The target was the STAS domain-containing protein from Natroniella sulfidigena.

Target sequence: MGVEVEKRNSRRVIISPEDKIDLSNSYGFEKKLQAAYEQGYDEIIVDFKDVERIDTSGLGKLLLFYKKLRERNGELQIINLTNDYIKRMFKIIKLNKIIKIEELEN

Starting minibinder: MKKELKKEVKEDDEEFKEIMKGLEKFLDRTFKKKSKDYKDFKEALKKMQKNNKKWRKEVLKEIEKLQ

Here is the predicted structure of the unmutated complex.
């Protein structure tokens, strides 16, 4: 039996922010991301189901953790991105070219 | 049709630059310049800018092929 090298699976966690990822609550979002990162999760999935608003501070957190995860061969992903305003913003900045976004890659 | 498509590319590029400007301000206000987080964020921004430049070049080239 492989040691234990049976990396059956990367460790995955889903973080589900509330309606806003902005300056008013960006610190809480960052704390959740940092905690998942420190616990060694290889794949962090951010569930945008309830997210109606994101500003540059929220975008900044996504980019920061994308880079941190990539340095250890991990991945940041986005699912349930249904808000049209946020979809357009993410298309303009080509976020889907560096972060896997289910709804923007058919 | 080419003219309209090129206009859209230019407008998207302008909005991209506005968003990058906001992210640069966030970076400068949030992190110490010598910190690892500052460096990591800066590298992410550089990659986004490089990807946008490549995207713009490729899209404009494909638009020129249209009849």
């Amino acid at each position: 039996m492989g040691v234990e090298v049976e990396k059956r699976n990367s460790r995955r966690v889903i973080i589900s922010p509330e309606d806003k990822i902005d300056l008013s609550n960006s610190y809480g979002f960052e704390k959740k991301l940092q905690a998942a990162y420190e616990q060694g999760y290889d794949e962090i999935i951010v569930d945008f189901k309830d997210v109606e608003r994101i500003d540059t501070s929220g975008l900044g957190k996504l980019l920061l953790f994308y880079k941190k995860l990539r340095e250890r061969n991990g991945e940041l992903q986005i699912i349930n991105l249904t808000n049209d305003y946020i979809k357009r913003m993410f298309k303009i900045i080509k976020l889907n070219k560096i972060i896997k976004i289910e709804e923007l890659e058919n | 049709m080419k003219k309209e498509l090129k206009k859209e590319v230019k407008e998207d590029d302008e909005e991209f630059k506005e968003i990058m400007k906001g992210l640069e301000k966030f970076l400068d206000r949030t992190f110490k310049k010598k910190s690892k987080d500052y460096k990591d964020f800066k590298e992410a921004l550089k990659k986004m800018q490089k990807n946008n430049k490549k995207w713009r070049k490729e899209v404009l080239k494909e638009i020129e092929k249209l009849q």

Every structure and outcome here was computed, and none was tested at the bench.

## Candidate 1

L23I and D40S altered the binder's first and second helices, respectively. The starting design had no reliable pose, so the old residues' contacts were unknown. Engineered into it, the pair loosened predicted binding. The pose remained uncertain and offered no explanation.

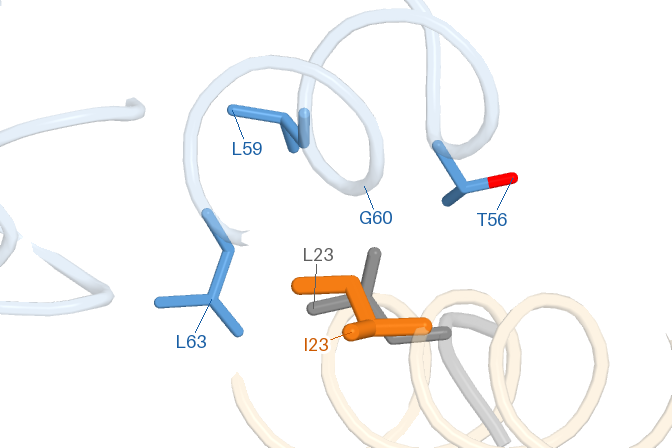
L23I near target Thr56, Leu59 and Leu63, with the old side chain gray, the new one orange and target residues blue. Here and below, any dashes link polar atoms that lie close in one sampled model; the text follows the consensus of the predictions, so the two can differ.

## Candidate 2

L23V and F26M shrank hydrophobic side chains in the first helix, and A44S added a hydroxyl in the second, all at positions without known contacts. Predicted affinity diminished versus the starting design. Again, no trustworthy pose emerged.

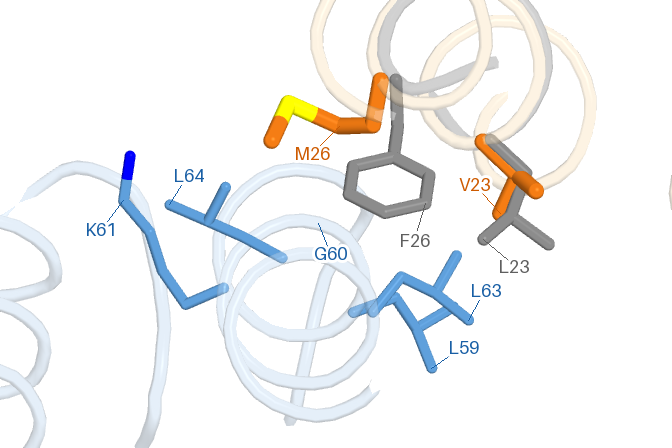
F26M and L23V near target Leu59, Leu63 and Leu64, with the old binder overlaid on the new pose.

## Candidate 3

E15Q removed a charge and F16M an aromatic ring from the first helix, where contacts were still undefined. Introduced into the starting design, they produced a predicted loss in binding. The binder still could not be placed with confidence.

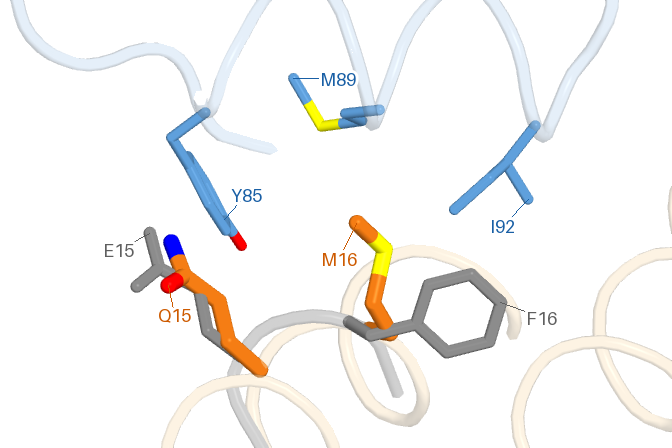
F16M and E15Q near target Tyr85, Met89 and Ile92, with the old binder overlaid on the new pose.

## Candidate 4

F16H and F26W exchanged rings in the first helix, and A44V enlarged a side chain in the second. None of the old residues had established partners. After these replacements, predicted affinity was far higher, and this became the running best.

A defined pose appeared. Binder His16 lay against target Ile92 and Ile93, Trp26 covered target Thr56, Ser57, Gly60 and Leu64, and Val44 met target Leu63, Tyr66 and Lys67. A broad indole suits the surface left open by a glycine, and valine offers more nonpolar surface than alanine. Both plausibly helped anchor the helices, though no replacement could be credited alone.

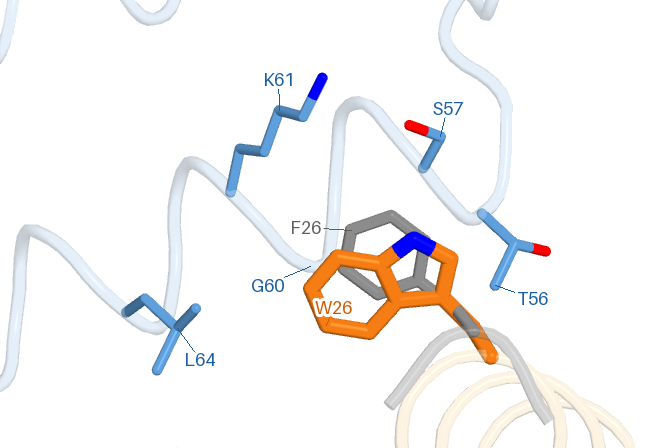
F26W beside target Thr56, Ser57, Gly60, Lys61 and Leu64.

## Candidate 5

L23W enlarged a leucine resting on target Thr56, Leu59 and Leu63, while W55D replaced a ring lying against target Lys94. Binding was evaluated for the pair, which hurt it badly in the prediction.

Binder Trp23 kept the leucine's partners, reached target Ile93 and hydrogen-bonded to the target's Thr56 backbone. Binder Asp55 formed a salt bridge with target Lys94. However, that lysine lost its bonds to binder Asp12 and Asn52, and target Tyr66 lost its hydrogen bond to binder Lys47. The extra bulk or the new charge may have disturbed the surrounding fit.

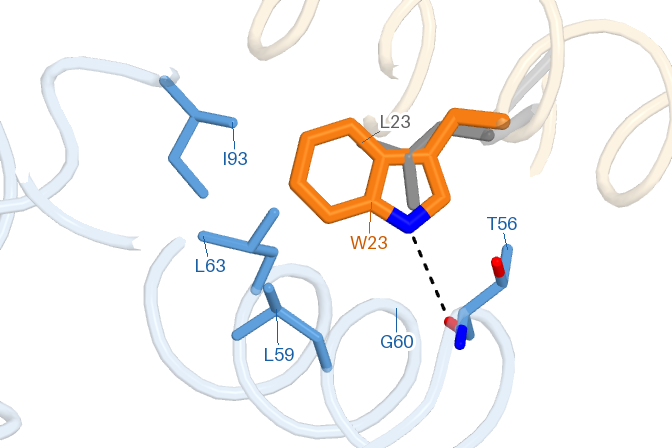
L23W among target Thr56, Leu59, Leu63 and Ile93.

## Candidate 6

Next came D40N, E43Q and M48K, in the second helix. Binder Asp40 had touched target Lys67 near the like-charged Glu71, Glu43 had paired with that lysine, and Met48 had nestled among target Leu63, Ile93 and Ile98. The set hurt predicted binding severely.

The pose became unreliable. Placing a charge in a hydrophobic patch was a likely cause, although neutralizing the acids could have contributed.

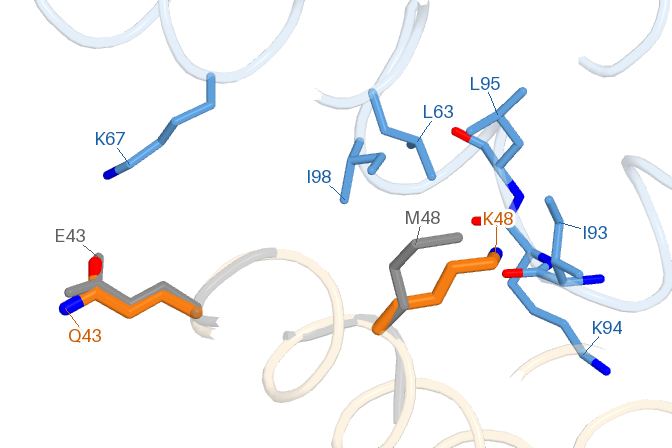
M48K and E43Q overlaid on the earlier pose, near target Leu63, Lys67, Ile93 and Ile98.

## Candidate 7

This candidate combined W26D, K36H, K47L and M48F. Binder Trp26 had covered the target's Gly60 region, and Lys36 had paired with target Glu71. Binder Lys47 had hydrogen-bonded to target Tyr66 and, like Met48, touched target Ile98. Engineered into the running best, the replacements greatly loosened modelled binding.

No dependable pose remained. A small, charged aspartate could hardly reproduce the indole's packing, but the other changes may have shared the blame.

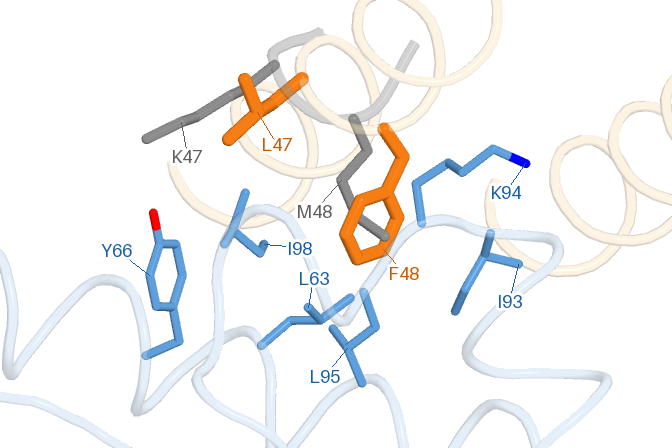
M48F and K47L near target Leu63, Tyr66, Ile93 and Ile98.

## Candidate 8

E15I replaced a glutamate that paired with target Arg88 and touched Ile92. V44F enlarged the valine against target Leu63, Tyr66 and Lys67. Predicted affinity diminished versus the running best.

Binder Ile15 kept only target Ile92, while Asp12 switched from target Lys94 to Arg88. Binder Phe44 traded target Lys67 for Ile98. Binder Trp26 also left target Thr56, and Phe41 left target Gly60, suggesting that the new ring wedged the surfaces apart.

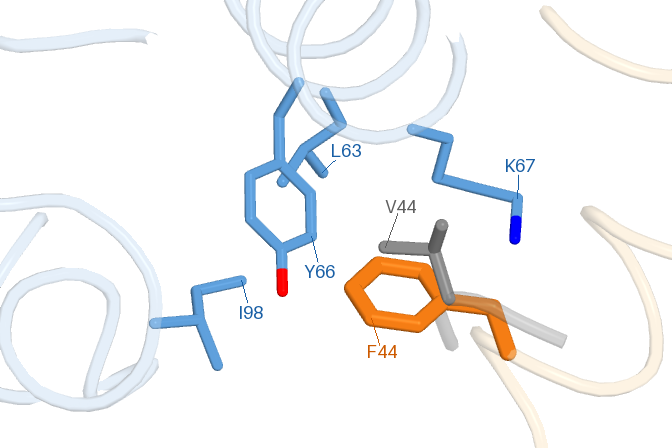
V44F against target Leu63, Tyr66, Lys67 and Ile98.

## Candidate 9

L23I, F41R and M48V changed residues that all touched target Leu63, with binder Phe41 also covering target Gly60 and Leu64. N52Y replaced a hydrogen-bond partner of target Lys94. Introduced together, they produced a large predicted loss in binding.

The binder no longer held a credible pose. Arginine's charge and the shorter reach of Val48 may both have suited this nonpolar surface poorly.

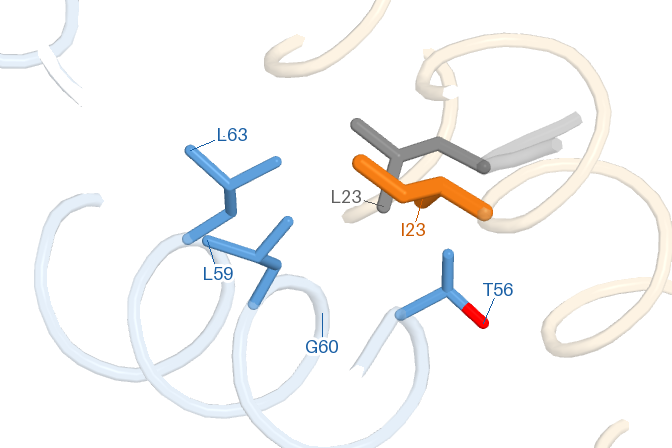
L23I near target Thr56, Leu59, Gly60 and Leu63.

## Candidate 10

E15M replaced the binder's partner for target Arg88, and M48W enlarged the methionine among target Leu63, Ile93 and Ile98. After these replacements, computed affinity was lower.

Binder Met15 spread over target Tyr85, Arg88, Met89 and Ile92, and Trp48 kept the old methionine's partners. Yet binder Trp26 lost target Thr56, and salt bridges rearranged, with those to target Lys94 and Glu71 breaking. The rigid indole perhaps shifted the binder where a flexible methionine had fitted.

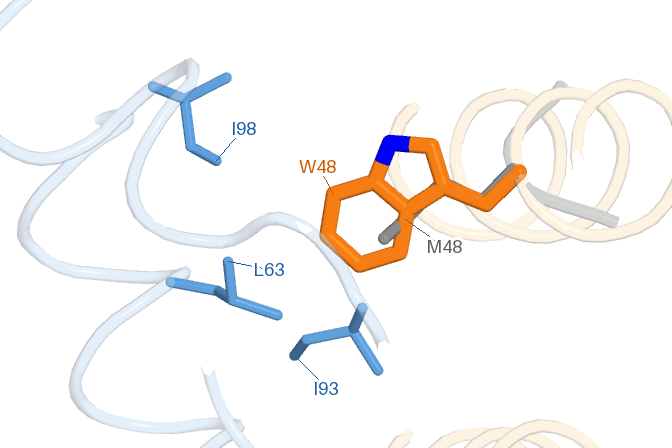
M48W near target Leu63, Ile93 and Ile98, with the old binder overlaid on the new pose.

## Candidate 11

M1S changed the binder's first residue, which had no lasting target contact. F31Y added a hydroxyl to a ring in the connecting loop that rested on target Leu64. Evaluated together, they helped predicted binding and were carried into the running best.

Binder Ser1 stayed clear of the target, Tyr31 only grazed target Lys61 and Leu64, and Trp26 gained contact with target Lys61. A hydroxyl may suit this lysine-lined edge, though the contacts only partly explained the gain.

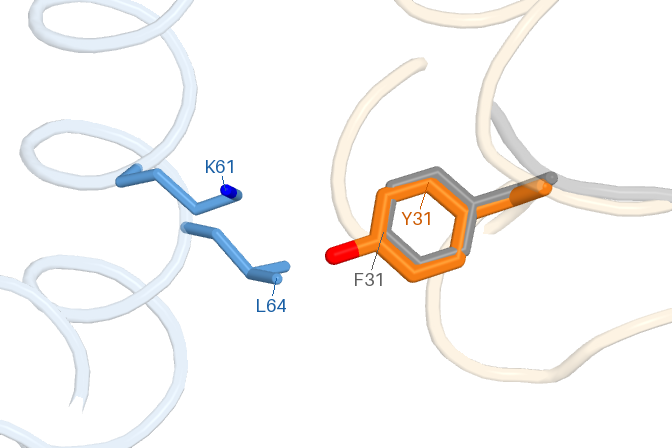
F31Y beside target Lys61 and Leu64.

## Candidate 12

Then came K6R, K34E, F41V and K47E. Binder Lys6 and Lys34 had no stable target partners. Binder Phe41 had covered target Gly60, Leu63 and Leu64, while Lys47 had met target Tyr66 and Ile98. The set helped predicted binding and became the running best.

Binder Arg6 and Glu34 remained out of contact, and Val41 kept only target Leu64. Binder Glu47 formed a salt bridge with target Arg70 while still touching Ile98, and Met48 reached target Leu95. An acid probably suited this basic stretch better, and the smaller valine may have let the helix settle, but neither was tried alone.

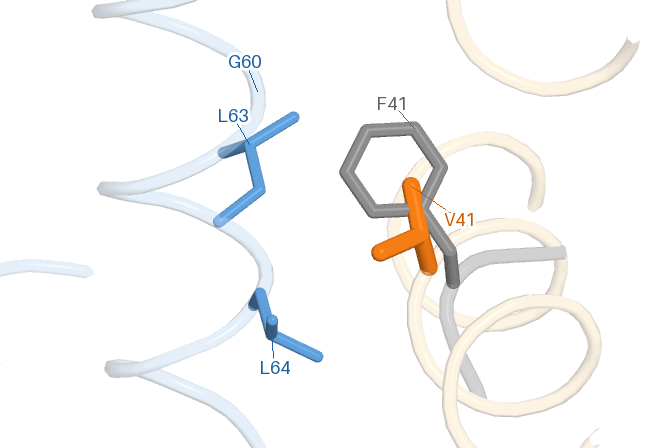
F41V beside target Gly60, Leu63 and Leu64.

## Candidate 13

D12E, E15F and H16K changed first-helix residues that all touched target Ile92. Binder Asp12 had also paired with target Lys94, Glu15 with target Arg88, and His16 had rested on target Ile93. Engineered into the running best, the trio sharply loosened predicted binding.

Both salt bridges disappeared, although binder Phe15 reached target Met89 and Lys16 kept both isoleucines. Binder Met20, Trp26 and Met48 lost target Ile93, Thr56 and Leu95, respectively. A positive charge on hydrophobic residues near target Lys94, or the bulky phenylalanine, may have displaced the helix.

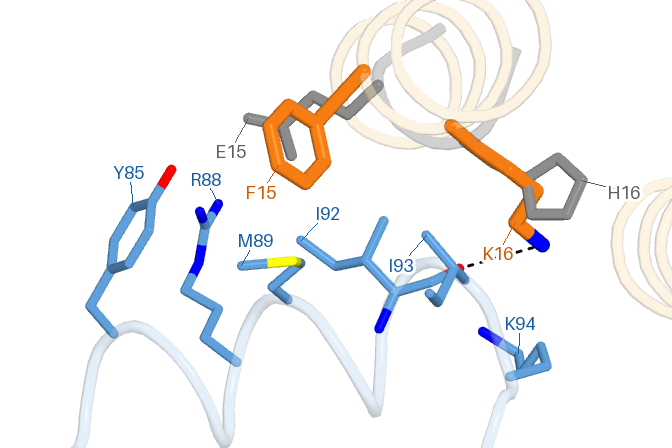
E15F and H16K near target Arg88, Met89, Ile92, Ile93 and Lys94.

## Candidate 14

D12E lengthened the acid paired with target Lys94, here alongside I19V, G22A and D37E. Binder Ile19 had touched target Ile93, Gly22 had brushed target Thr56, and Asp37 had met target Leu64. Predicted affinity was about the same, and the running best stood.

These conservative replacements all kept their partners, and binder His16 gained a hydrogen bond to the target's Ile92 backbone. D12E alone therefore seemed unlikely to explain the previous candidate's loss.

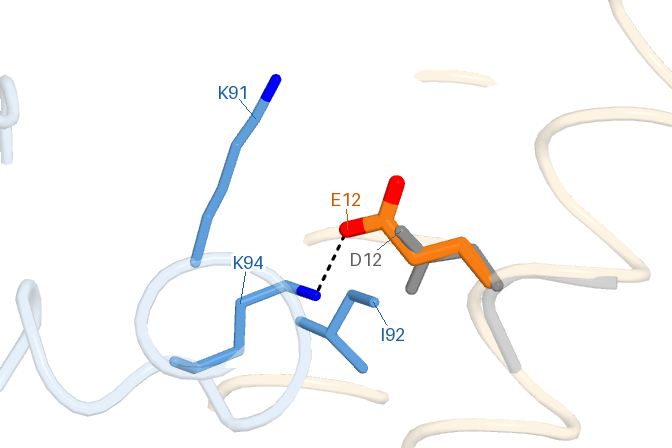
D12E near target Lys91, Ile92 and Lys94.

## Candidate 15

L23I reshaped the leucine on target Thr56 and Leu59, and L45V shortened one that only skimmed target Leu63. Introduced into the running best, they produced no net change in predicted binding and were not kept.

Binder Ile23 added target Leu63, while Val45 stayed marginal. New salt bridges to target Arg88 and Lys68 brought no evident benefit. Isoleucine thus seemed acceptable here, despite its presence in earlier losing combinations.

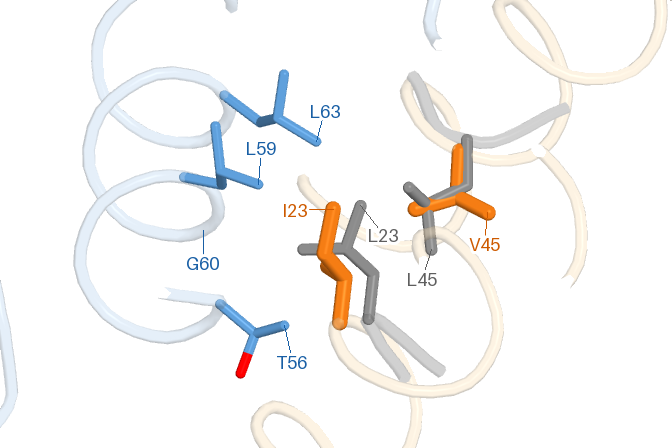
L23I against target Thr56, Leu59 and Leu63.

## Candidate 16

E15A removed the acid paired with target Arg88, and E43D shortened the one paired with target Lys67. After these replacements, expected affinity was essentially the same, leaving the running best in place.

Binder Ala15 still touched target Ile92, and Asp43 kept its salt bridge. The Arg88 pairing looked dispensable, so earlier losses involving position 15 more likely came from the new side chains or the accompanying replacements.

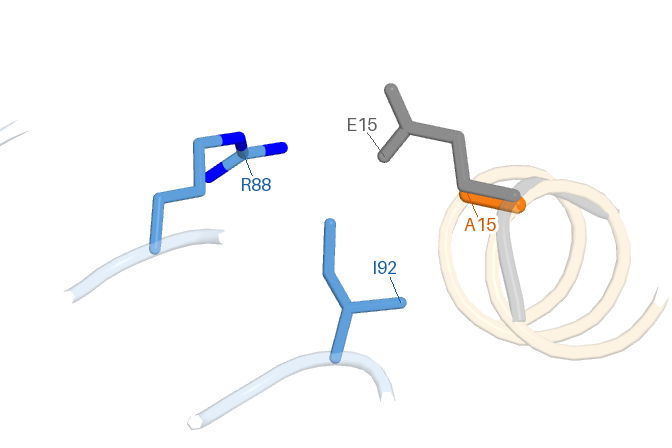
E15A beside target Arg88 and Ile92.

## Candidate 17

M20Q put a polar group where methionine had touched target Ile93, and G22A added a methyl at the fringe of target Thr56. On evaluation, they neither helped nor hurt predicted binding and were not adopted.

Binder Gln20 made no lasting contact, and Ala22 stayed peripheral. Binder Met48 lost target Leu95, while His16 traded packing on target Ile92 for a hydrogen bond to its backbone. Met20 appeared to contribute little.

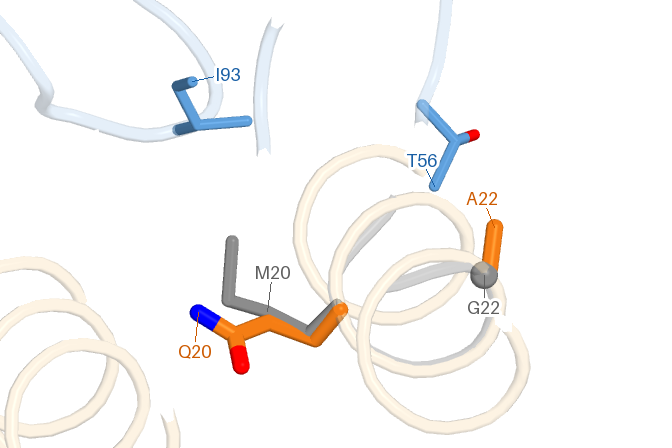
M20Q and G22A near target Thr56 and Ile93.

## What the predictions favored

The best design was candidate 12, predicted to bind far better than the start and with a confidently modelled interface. It carried M1S, K6R, F16H, F26W, F31Y, K34E, F41V, A44V and K47E.

Final sequence: SKKELRKEVKEDDEEHKEIMKGLEKWLDRTYKKESKDYKDVKEVLKEMQKNNKKWRKEVLKEIEKLQ

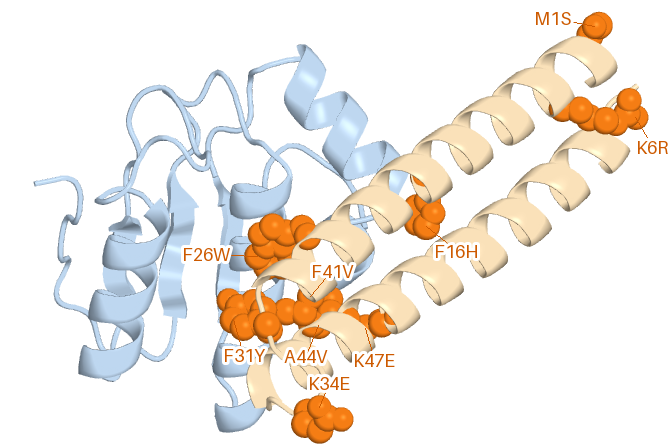
The final complex, with the target pale blue, the binder pale orange and side chains that differ from the start as orange spheres.

The predictions favored a fitted hydrophobic center. On the binder's first helix, that meant histidine at 16 against target Ile92 and Ile93, leucine or isoleucine at 23 against target Thr56 and Leu59, and tryptophan at 26 over target Gly60. On the second, it meant valines at 41 and 44 along target Leu63 to Lys67, and flexible methionine at 48 among target Leu63, Ile93, Leu95 and Ile98.

At the rim, they favored acids at binder positions 12, 43 and 47, facing target Lys94, Lys67 and Arg70. Binder Tyr31 hydrogen-bonded to target Lys61 in the final model, Lys36 paired with target Glu71, and Asn52 and Trp55 met target Lys94. Binder positions 15, 19, 20, 22, 37 and 45 tolerated modest changes.

Designs fared worse in the predictions with a charge at binder positions 16, 26, 41 or 48, or an aromatic ring at 15, 23, 44 or 48. These were the features to avoid, with the caveat that each was tried only alongside other replacements.